# Minibinder designs against a thioredoxin family protein

The target is a thioredoxin family protein from uncultured Sneathia sp.

Target sequence: MKKVLLIALLNMLAFSQVTYCKIIEYNKGNDTVELYKTLTQNKKIIVEFYSPTCEPCKRMSVTLNEIQDKIKYDIIKINYRKYNNISELYDINSVPRIIVFENGKPTKQIRGAWDNKYLIENLK

Starting binder: SAEAGREAVERLERRKREFGLSDRDVFRALKQLVKAEDTEEFRRRLERFKSADDVRAFVRELEQ

Computed backbone of the complex, before any changes:
Amino acid sequence: MKKVLLIALLNMLAFSQVTYCKIIEYNKGNDTVELYKTLTQNKKIIVEFYSPTCEPCKRMSVTLNEIQDKIKYDIIKINYRKYNNISELYDINSVPRIIVFENGKPTKQIRGAWDNKYLIENLK
Amino acid sequence: SAEAGREAVERLERRKREFGLSDRDVFRALKQLVKAEDTEEFRRRLERFKSADDVRAFVRELEQ
Repeated sequence: MKKVLLIALLNMLAFSQVTYCKIIEYNKGNDTVELYKTLTQNKKIIVEFYSPTCEPCKRMSVTLNEIQDKIKYDIIKINYRKYNNISELYDINSVPRIIVFENGKPTKQIRGAWDNKYLIENLK
Repeated sequence: SAEAGREAVERLERRKREFGLSDRDVFRALKQLVKAEDTEEFRRRLERFKSADDVRAFVRELEQ
């Protein structure tokens, strides 16, 4: 096998490793309709509500980054104090909070910070 | 279904333009859509309304 073909194959493998899960910081404003449209575009998507000053949220952020390659669905992170209309829409009064959306409807909620094993099992 | 949800919010946006609903009116309606067990029924109700007051009355009914 020529080195050029091997390099091309390695590059294709590198591209494939980027695609399991994106962790996306929400930044589209307090427009609840736009968020709802985004949620309905995905068969399944995960939303995590957090606060920058919340220590359990910081631990959860580390955990989510560690397990990112084991989760099939994108994760949208939302600062629950900055986006107060969105927080009110989903009755978010404490963080961290994960809501799993399927076809735009919430199907599961996870309250508080959890470890790698729990999150992998409950977010797969 | 995701299609039902998208259709319902599109209808809500259309009613916002037609009736001059406030951002608060739309927010309250969307909150009830999020909670709705029957998204298709929600959309059908939106289609039948004739005024902003109809939307507000419907939302108040659901908030109870």

All structures and outcomes here are computed predictions, and no binding has been measured.

## 1. K to S at position 31

Changing K to S at position 31, in the binder's second helix, gives a predicted loss against the starting design. K31 forms a salt bridge with target D91, hydrogen-bonds to the backbone of E88 and lies against L89. Serine is uncharged and probably too short to replace these contacts, although the variant cannot be placed reliably. The starting design remains the baseline.

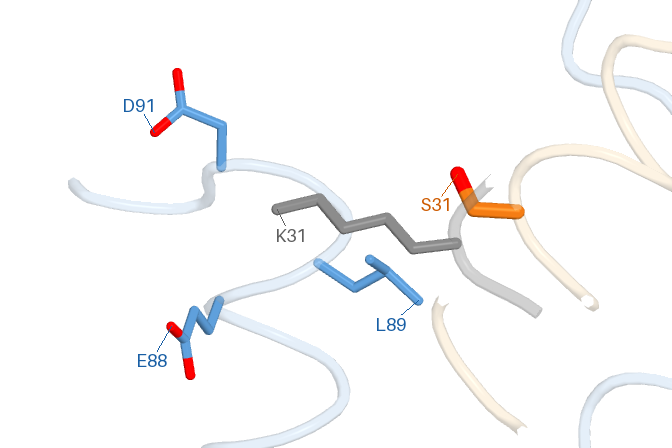
K to S at position 31 near target E88, L89 and D91, with the old side chain gray, the new one orange and target residues blue. Each close-up shows one of several predicted models, with close polar atoms joined by dashes; some don't hold up in repeat predictions, and the text doesn't count them.

## 2. S to Q at position 1

With S changed to Q at the binder's N-terminus, predicted affinity is about the same. S1 grazes target N103, and Q1 reaches K105 too, but only faintly. Binder R6 loses its packing against target T40. The terminus seems too peripheral to matter much, and S1 stays.

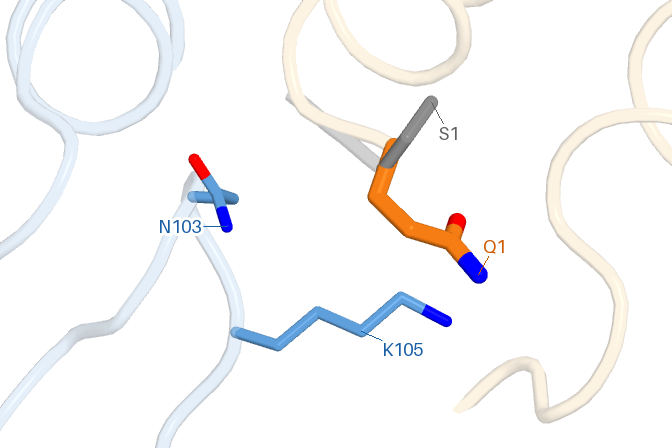
S to Q at position 1, with target N103 and K105.

## 3. L to V at position 30

The design with L to V at position 30, in the second helix, is predicted to bind more tightly. L30 touches target T32, V33, Y36 and L89, whereas V30 keeps only Y36. Elsewhere, binder R6 gains packing against target K37 and Q41, and binder K16 pairs with target D31, while some contacts with target L89, D91 and N103 disappear. The smaller side chain may let the helices settle more favorably. This design becomes the baseline.

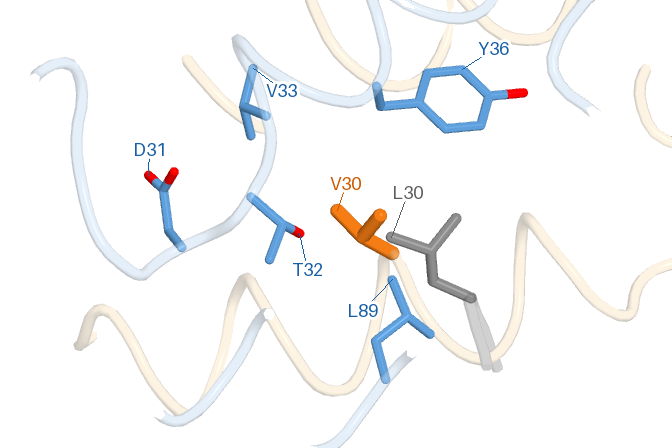
L to V at position 30, with target D31, T32, V33, Y36 and L89.

## 4. R to Y at position 15

Predicted affinity rises when R is changed to Y at position 15, in the first helix. Neither side chain touches the target consistently, so the contacts do not explain the gain. Y15 joins V30 in the baseline.

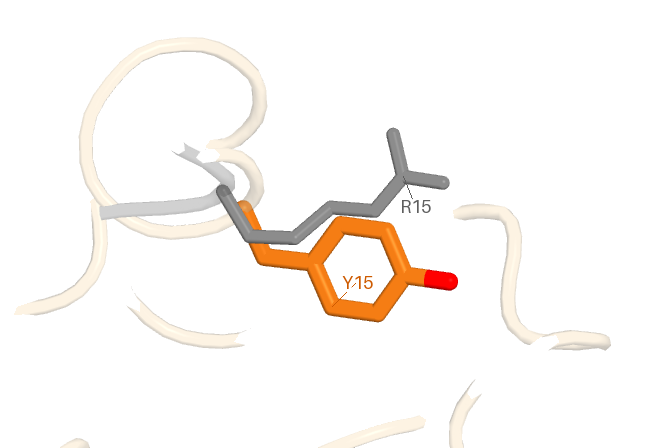
R to Y at position 15, with no target residue near enough to show.

## 5. F to I at position 27

Changing F to I at position 27, in the second helix, weakens the modelled interaction. The ring spans target D31, T32, N85, E88 and L89, while isoleucine reaches only N85 and E88. Binder K16 loses its salt bridge to target D31, though binder K31 regains one with D91. The cost may come from giving up surface without adding a polar contact at position 27. F27 is retained.

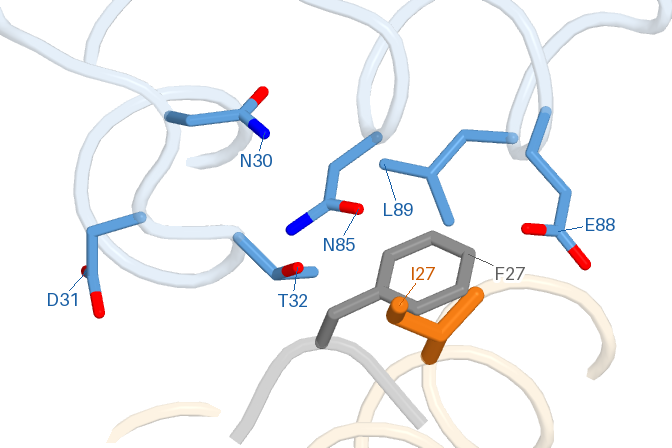
F to I at position 27, with target D31, T32, N85, E88 and L89.

## 6. V to L at position 9

V to L at position 9, in the first helix, produces a large predicted loss. Both side chains rest on target V33, Y36 and K37, but with leucine, binder R6 loses target Q41 and binder K16 loses target D31. The extra bulk may displace the helix from a site that valine already fills. The baseline keeps V9.

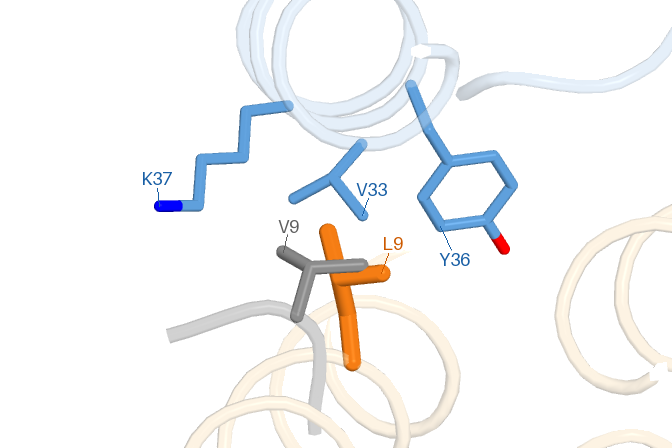
V to L at position 9, with target V33, Y36 and K37.

## 7. R to Y at position 24

The modelled interaction is essentially unchanged by R to Y at position 24, in the second helix. R24 hydrogen-bonds to target N85 and forms a salt bridge with E88, whereas Y24 only brushes N85. These polar contacts apparently add little net benefit, perhaps because water competes for them. The change is not adopted.

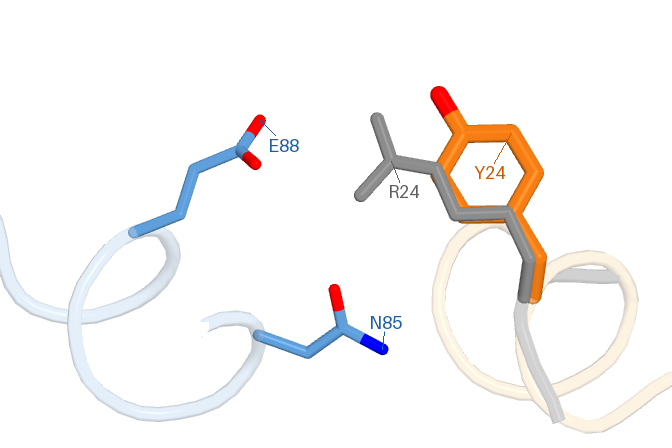
R to Y at position 24, with target N85 and E88.

## 8. E to F at position 10

Changing E to F at position 10, in the first helix, leaves predicted affinity roughly level. E10 makes marginal contact with target K37, and the ring lies more fully against it. The added packing may simply offset the loss of a complementary charge. E10 stays.

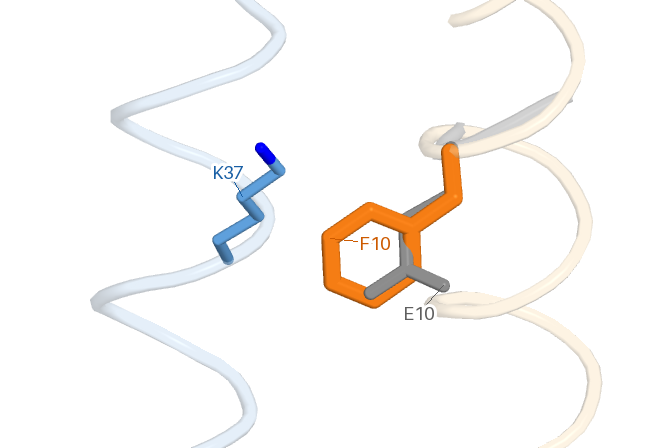
E to F at position 10, with target K37.

## 9. D to H at position 23

With D to H at position 23, in the second helix, the binder is predicted to bind more weakly. D23 sits against target D31 despite their shared negative charge, while H23 has no consistent contact. Binder R6, K16 and R24 also lose links to target Q41, D31 and N85, respectively. The compact aspartate may support a fit worth more than the repulsion costs, and it is kept.

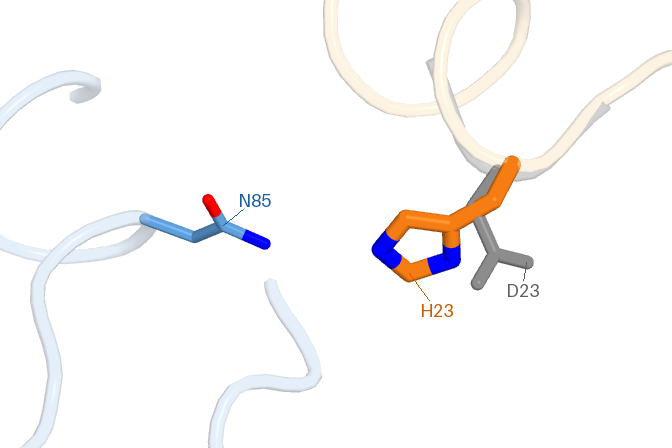
D to H at position 23, with target N85 and the earlier binder superimposed on the new pose.

## 10. V to L at position 34

V to L at position 34, in the second helix, brings no clear predicted gain or loss. Both residues contact target Y36 and L89, suggesting that this hydrophobic site has room for the extra carbon but gains nothing from it. V34 remains.

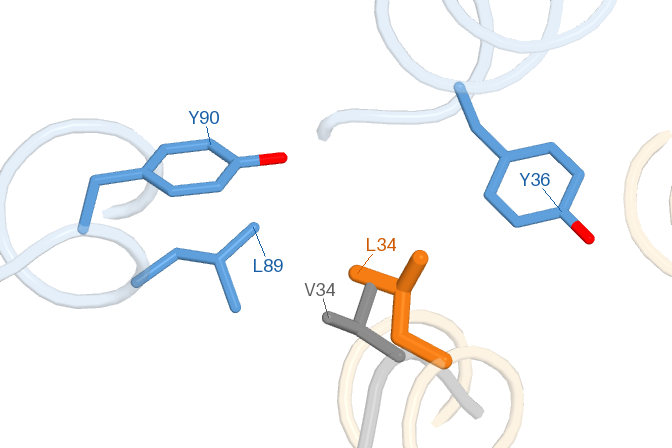
V to L at position 34, with target Y36, L89 and Y90.

## 11. G to S at position 5

Predicted affinity falls sharply with G to S at position 5, in the first helix. G5 lightly touches target Y36, and the serine variant has no dependable pose. Having no side chain may let glycine bring the helix close to the target. The change is discarded.

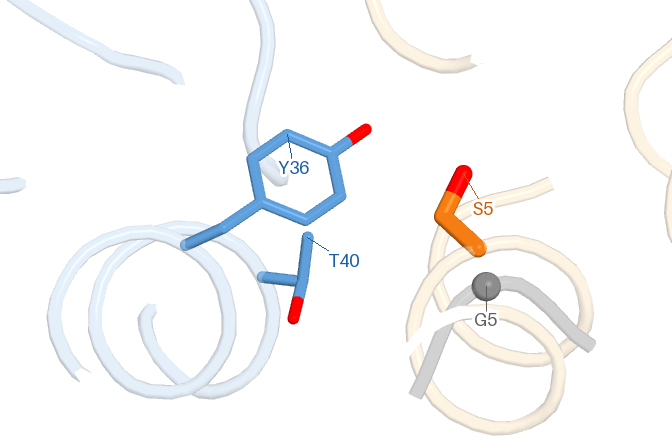
G to S at position 5, with target Y36 and T40.

## 12. G to F at position 5

The design with G to F at position 5 is predicted to bind much more weakly. A ring could in principle stack with target Y36, but the placement is too uncertain to assign contacts. Space that seems too tight for serine is unlikely to hold phenylalanine. G5 stays.

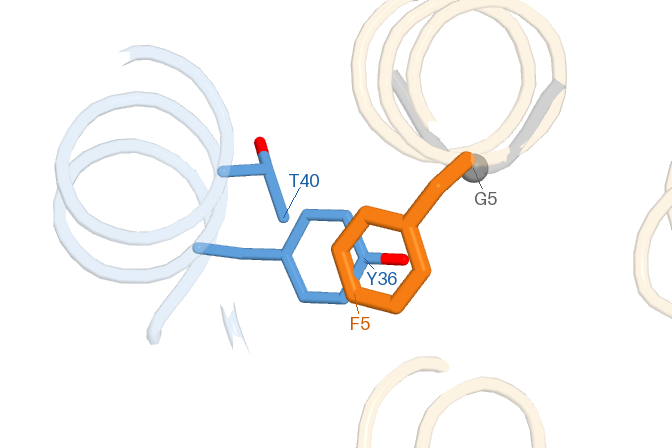
G to F at position 5, overlaid on the baseline pose, with target Y36 and T40.

## 13. L to W at position 33

Changing L to W at position 33, in the second helix, makes the modelled interaction far weaker. L33 rests against target Y36, while the tryptophan variant yields no trustworthy arrangement. The large indole may crowd Y36 or the binder's own helices. The baseline keeps L33.

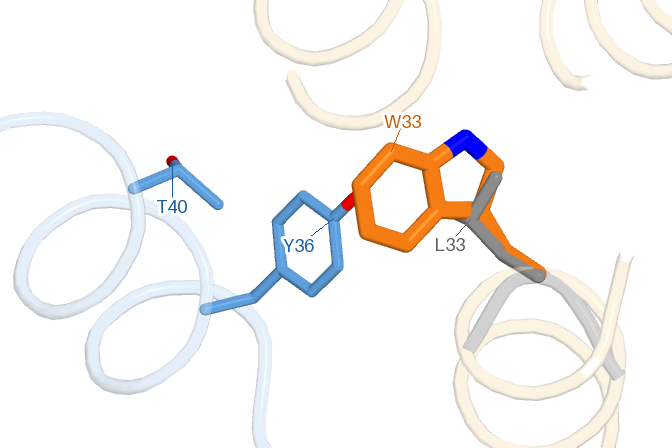
L to W at position 33, overlaid on the baseline pose, with target Y36 and T40.

## 14. G to L at position 5

G to L at position 5 gives a large predicted loss, again without a reliable pose. Small polar, aromatic and aliphatic replacements all fare similarly, which points to a lack of room beside target Y36 more than to any particular chemistry. Glycine is retained.

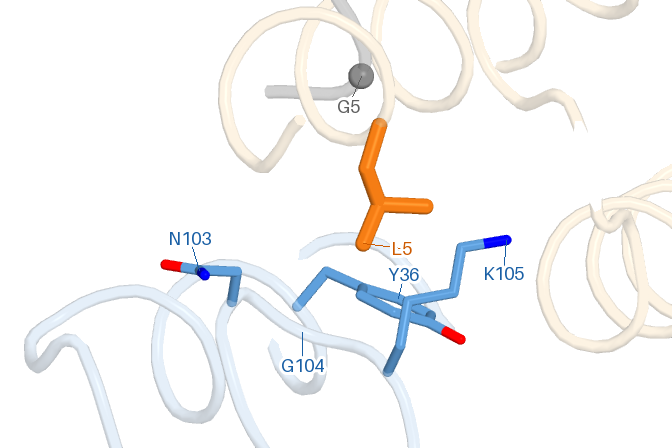
G to L at position 5, with target Y36, N103, G104 and K105.

## 15. E to R at position 13

The modelled interaction gets stronger with E to R at position 13, in the first helix. E13 touches target V33 and pairs with K37, but lies near the acidic E34. R13 gives up V33 and reverses the pattern, pairing with E34 while lying near the basic K37. Binder E10 now forms a salt bridge with target K37, so both target charges have a partner, which plausibly explains the gain. R13 enters the baseline alongside Y15 and V30.

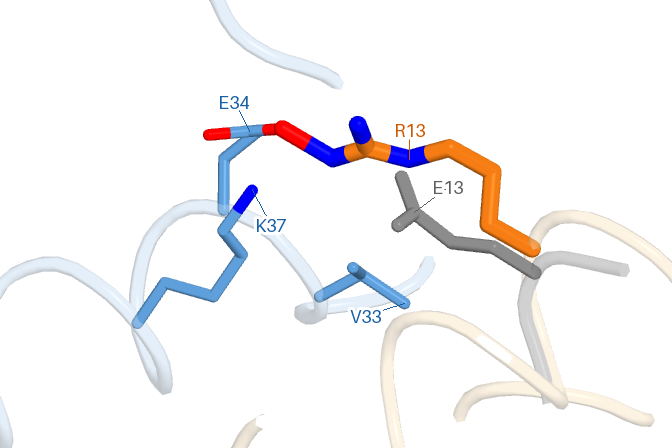
E to R at position 13, with target V33, E34 and K37.

## 16. A to L at position 2

Predicted affinity holds about steady with A to L at position 2, at the start of the first helix. A2 skims target T40, whereas L2 packs against T40 and N103, and binder R6 gains packing on T40. Binder D23 and R24, however, lose contacts with target N30 and N85, so the effects may cancel. A2 stays.

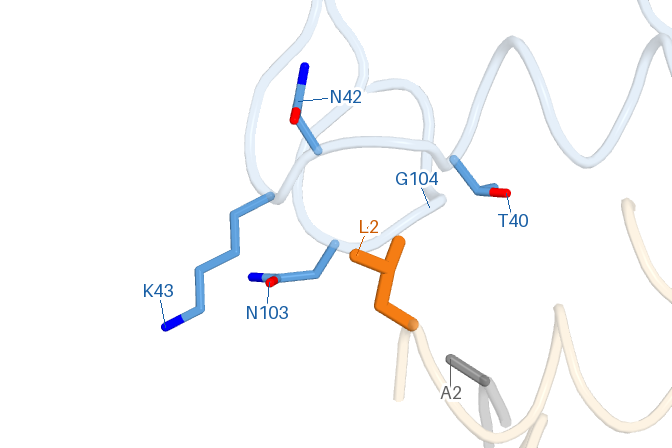
A to L at position 2, with target T40, N42, K43, N103 and G104.

## 17. D to L at position 23

With D to L at position 23, predicted affinity drops steeply. D23 lies against target N30 and D31, and the leucine variant cannot be positioned with confidence. Together with the histidine result, this suggests that the polar patch suits a compact, polar residue. D23 is kept.

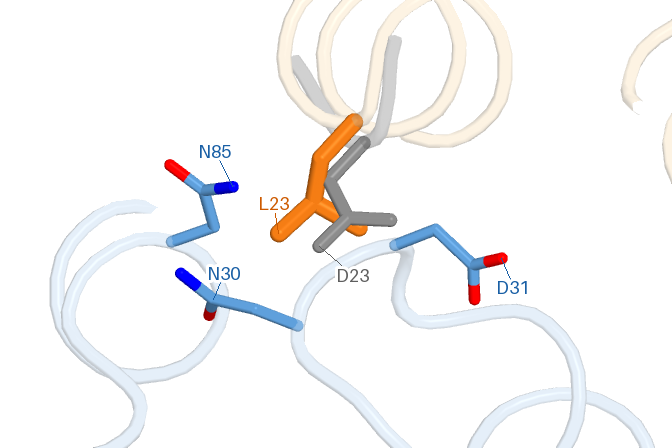
D to L at position 23, overlaid on the baseline pose, with target N30, D31 and N85.

## 18. F to N at position 27

F to N at position 27 makes little difference to the modelled interaction. N27 gives up the ring's contacts with target D31, N85, E88 and L89, but touches and hydrogen-bonds to T32. Binder R13 replaces K16 as the salt-bridge partner of target D31. The new hydrogen bond, which an isoleucine side chain cannot make, may compensate for the lost surface. The baseline is unchanged.

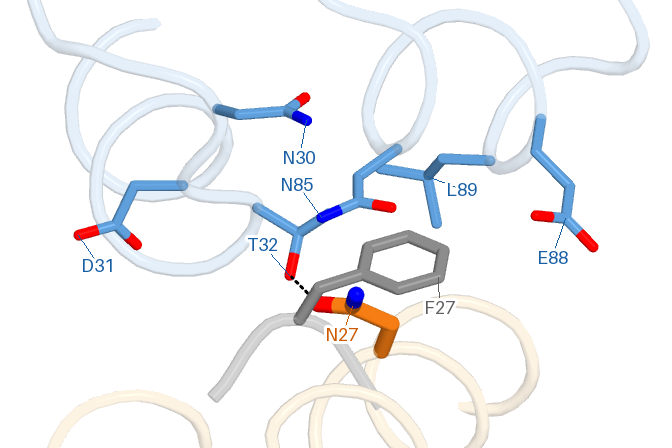
F to N at position 27, with target D31, T32, N85, E88 and L89.

## Final design and what the target wants

Design 15 is the best overall, combining L to V at position 30, R to Y at position 15 and E to R at position 13. It is predicted to bind much more tightly than the starting design, with a confidently modelled interface.

Final binder: SAEAGREAVERLRRYKREFGLSDRDVFRAVKQLVKAEDTEEFRRRLERFKSADDVRAFVRELEQ

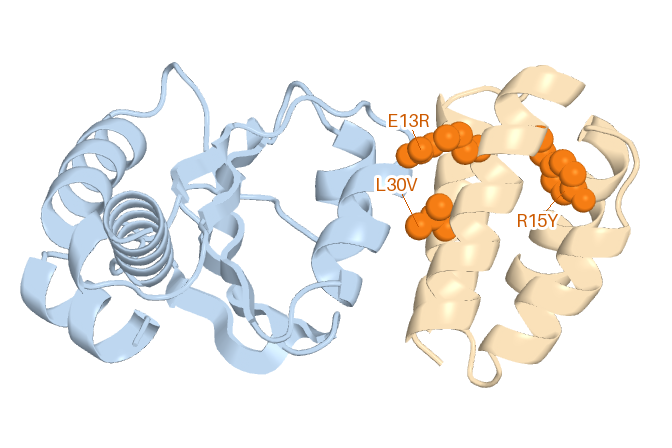
The final complex, with the target pale blue, the binder pale orange and the changed side chains as orange spheres.

The predictions favor modestly sized hydrophobic residues around target Y36: valine at binder positions 9 and 30, leucine at 33, and valine or leucine at 34. Nearby position 5 favors glycine over every replacement tried. Position 27 accepts a broad ring or a hydrogen-bonding asparagine.

Around this center, the predictions favor complementary charges, with binder R13 facing target E34, binder E10 facing target K37 and binder K31 reaching target E88. Binder R6 and K16 also contact target T40 and D31, respectively, but neither position is varied. Aspartate is preferred at 23 despite its acidic neighbor, and tyrosine at 15 for reasons the contacts do not reveal. Positions 1, 2, 10 and 24 tolerate the changes tried.

The models argue most strongly against added bulk at binder positions 5, 9 and 33 and leucine at 23, and also against histidine at 23, isoleucine at 27 and serine at 31.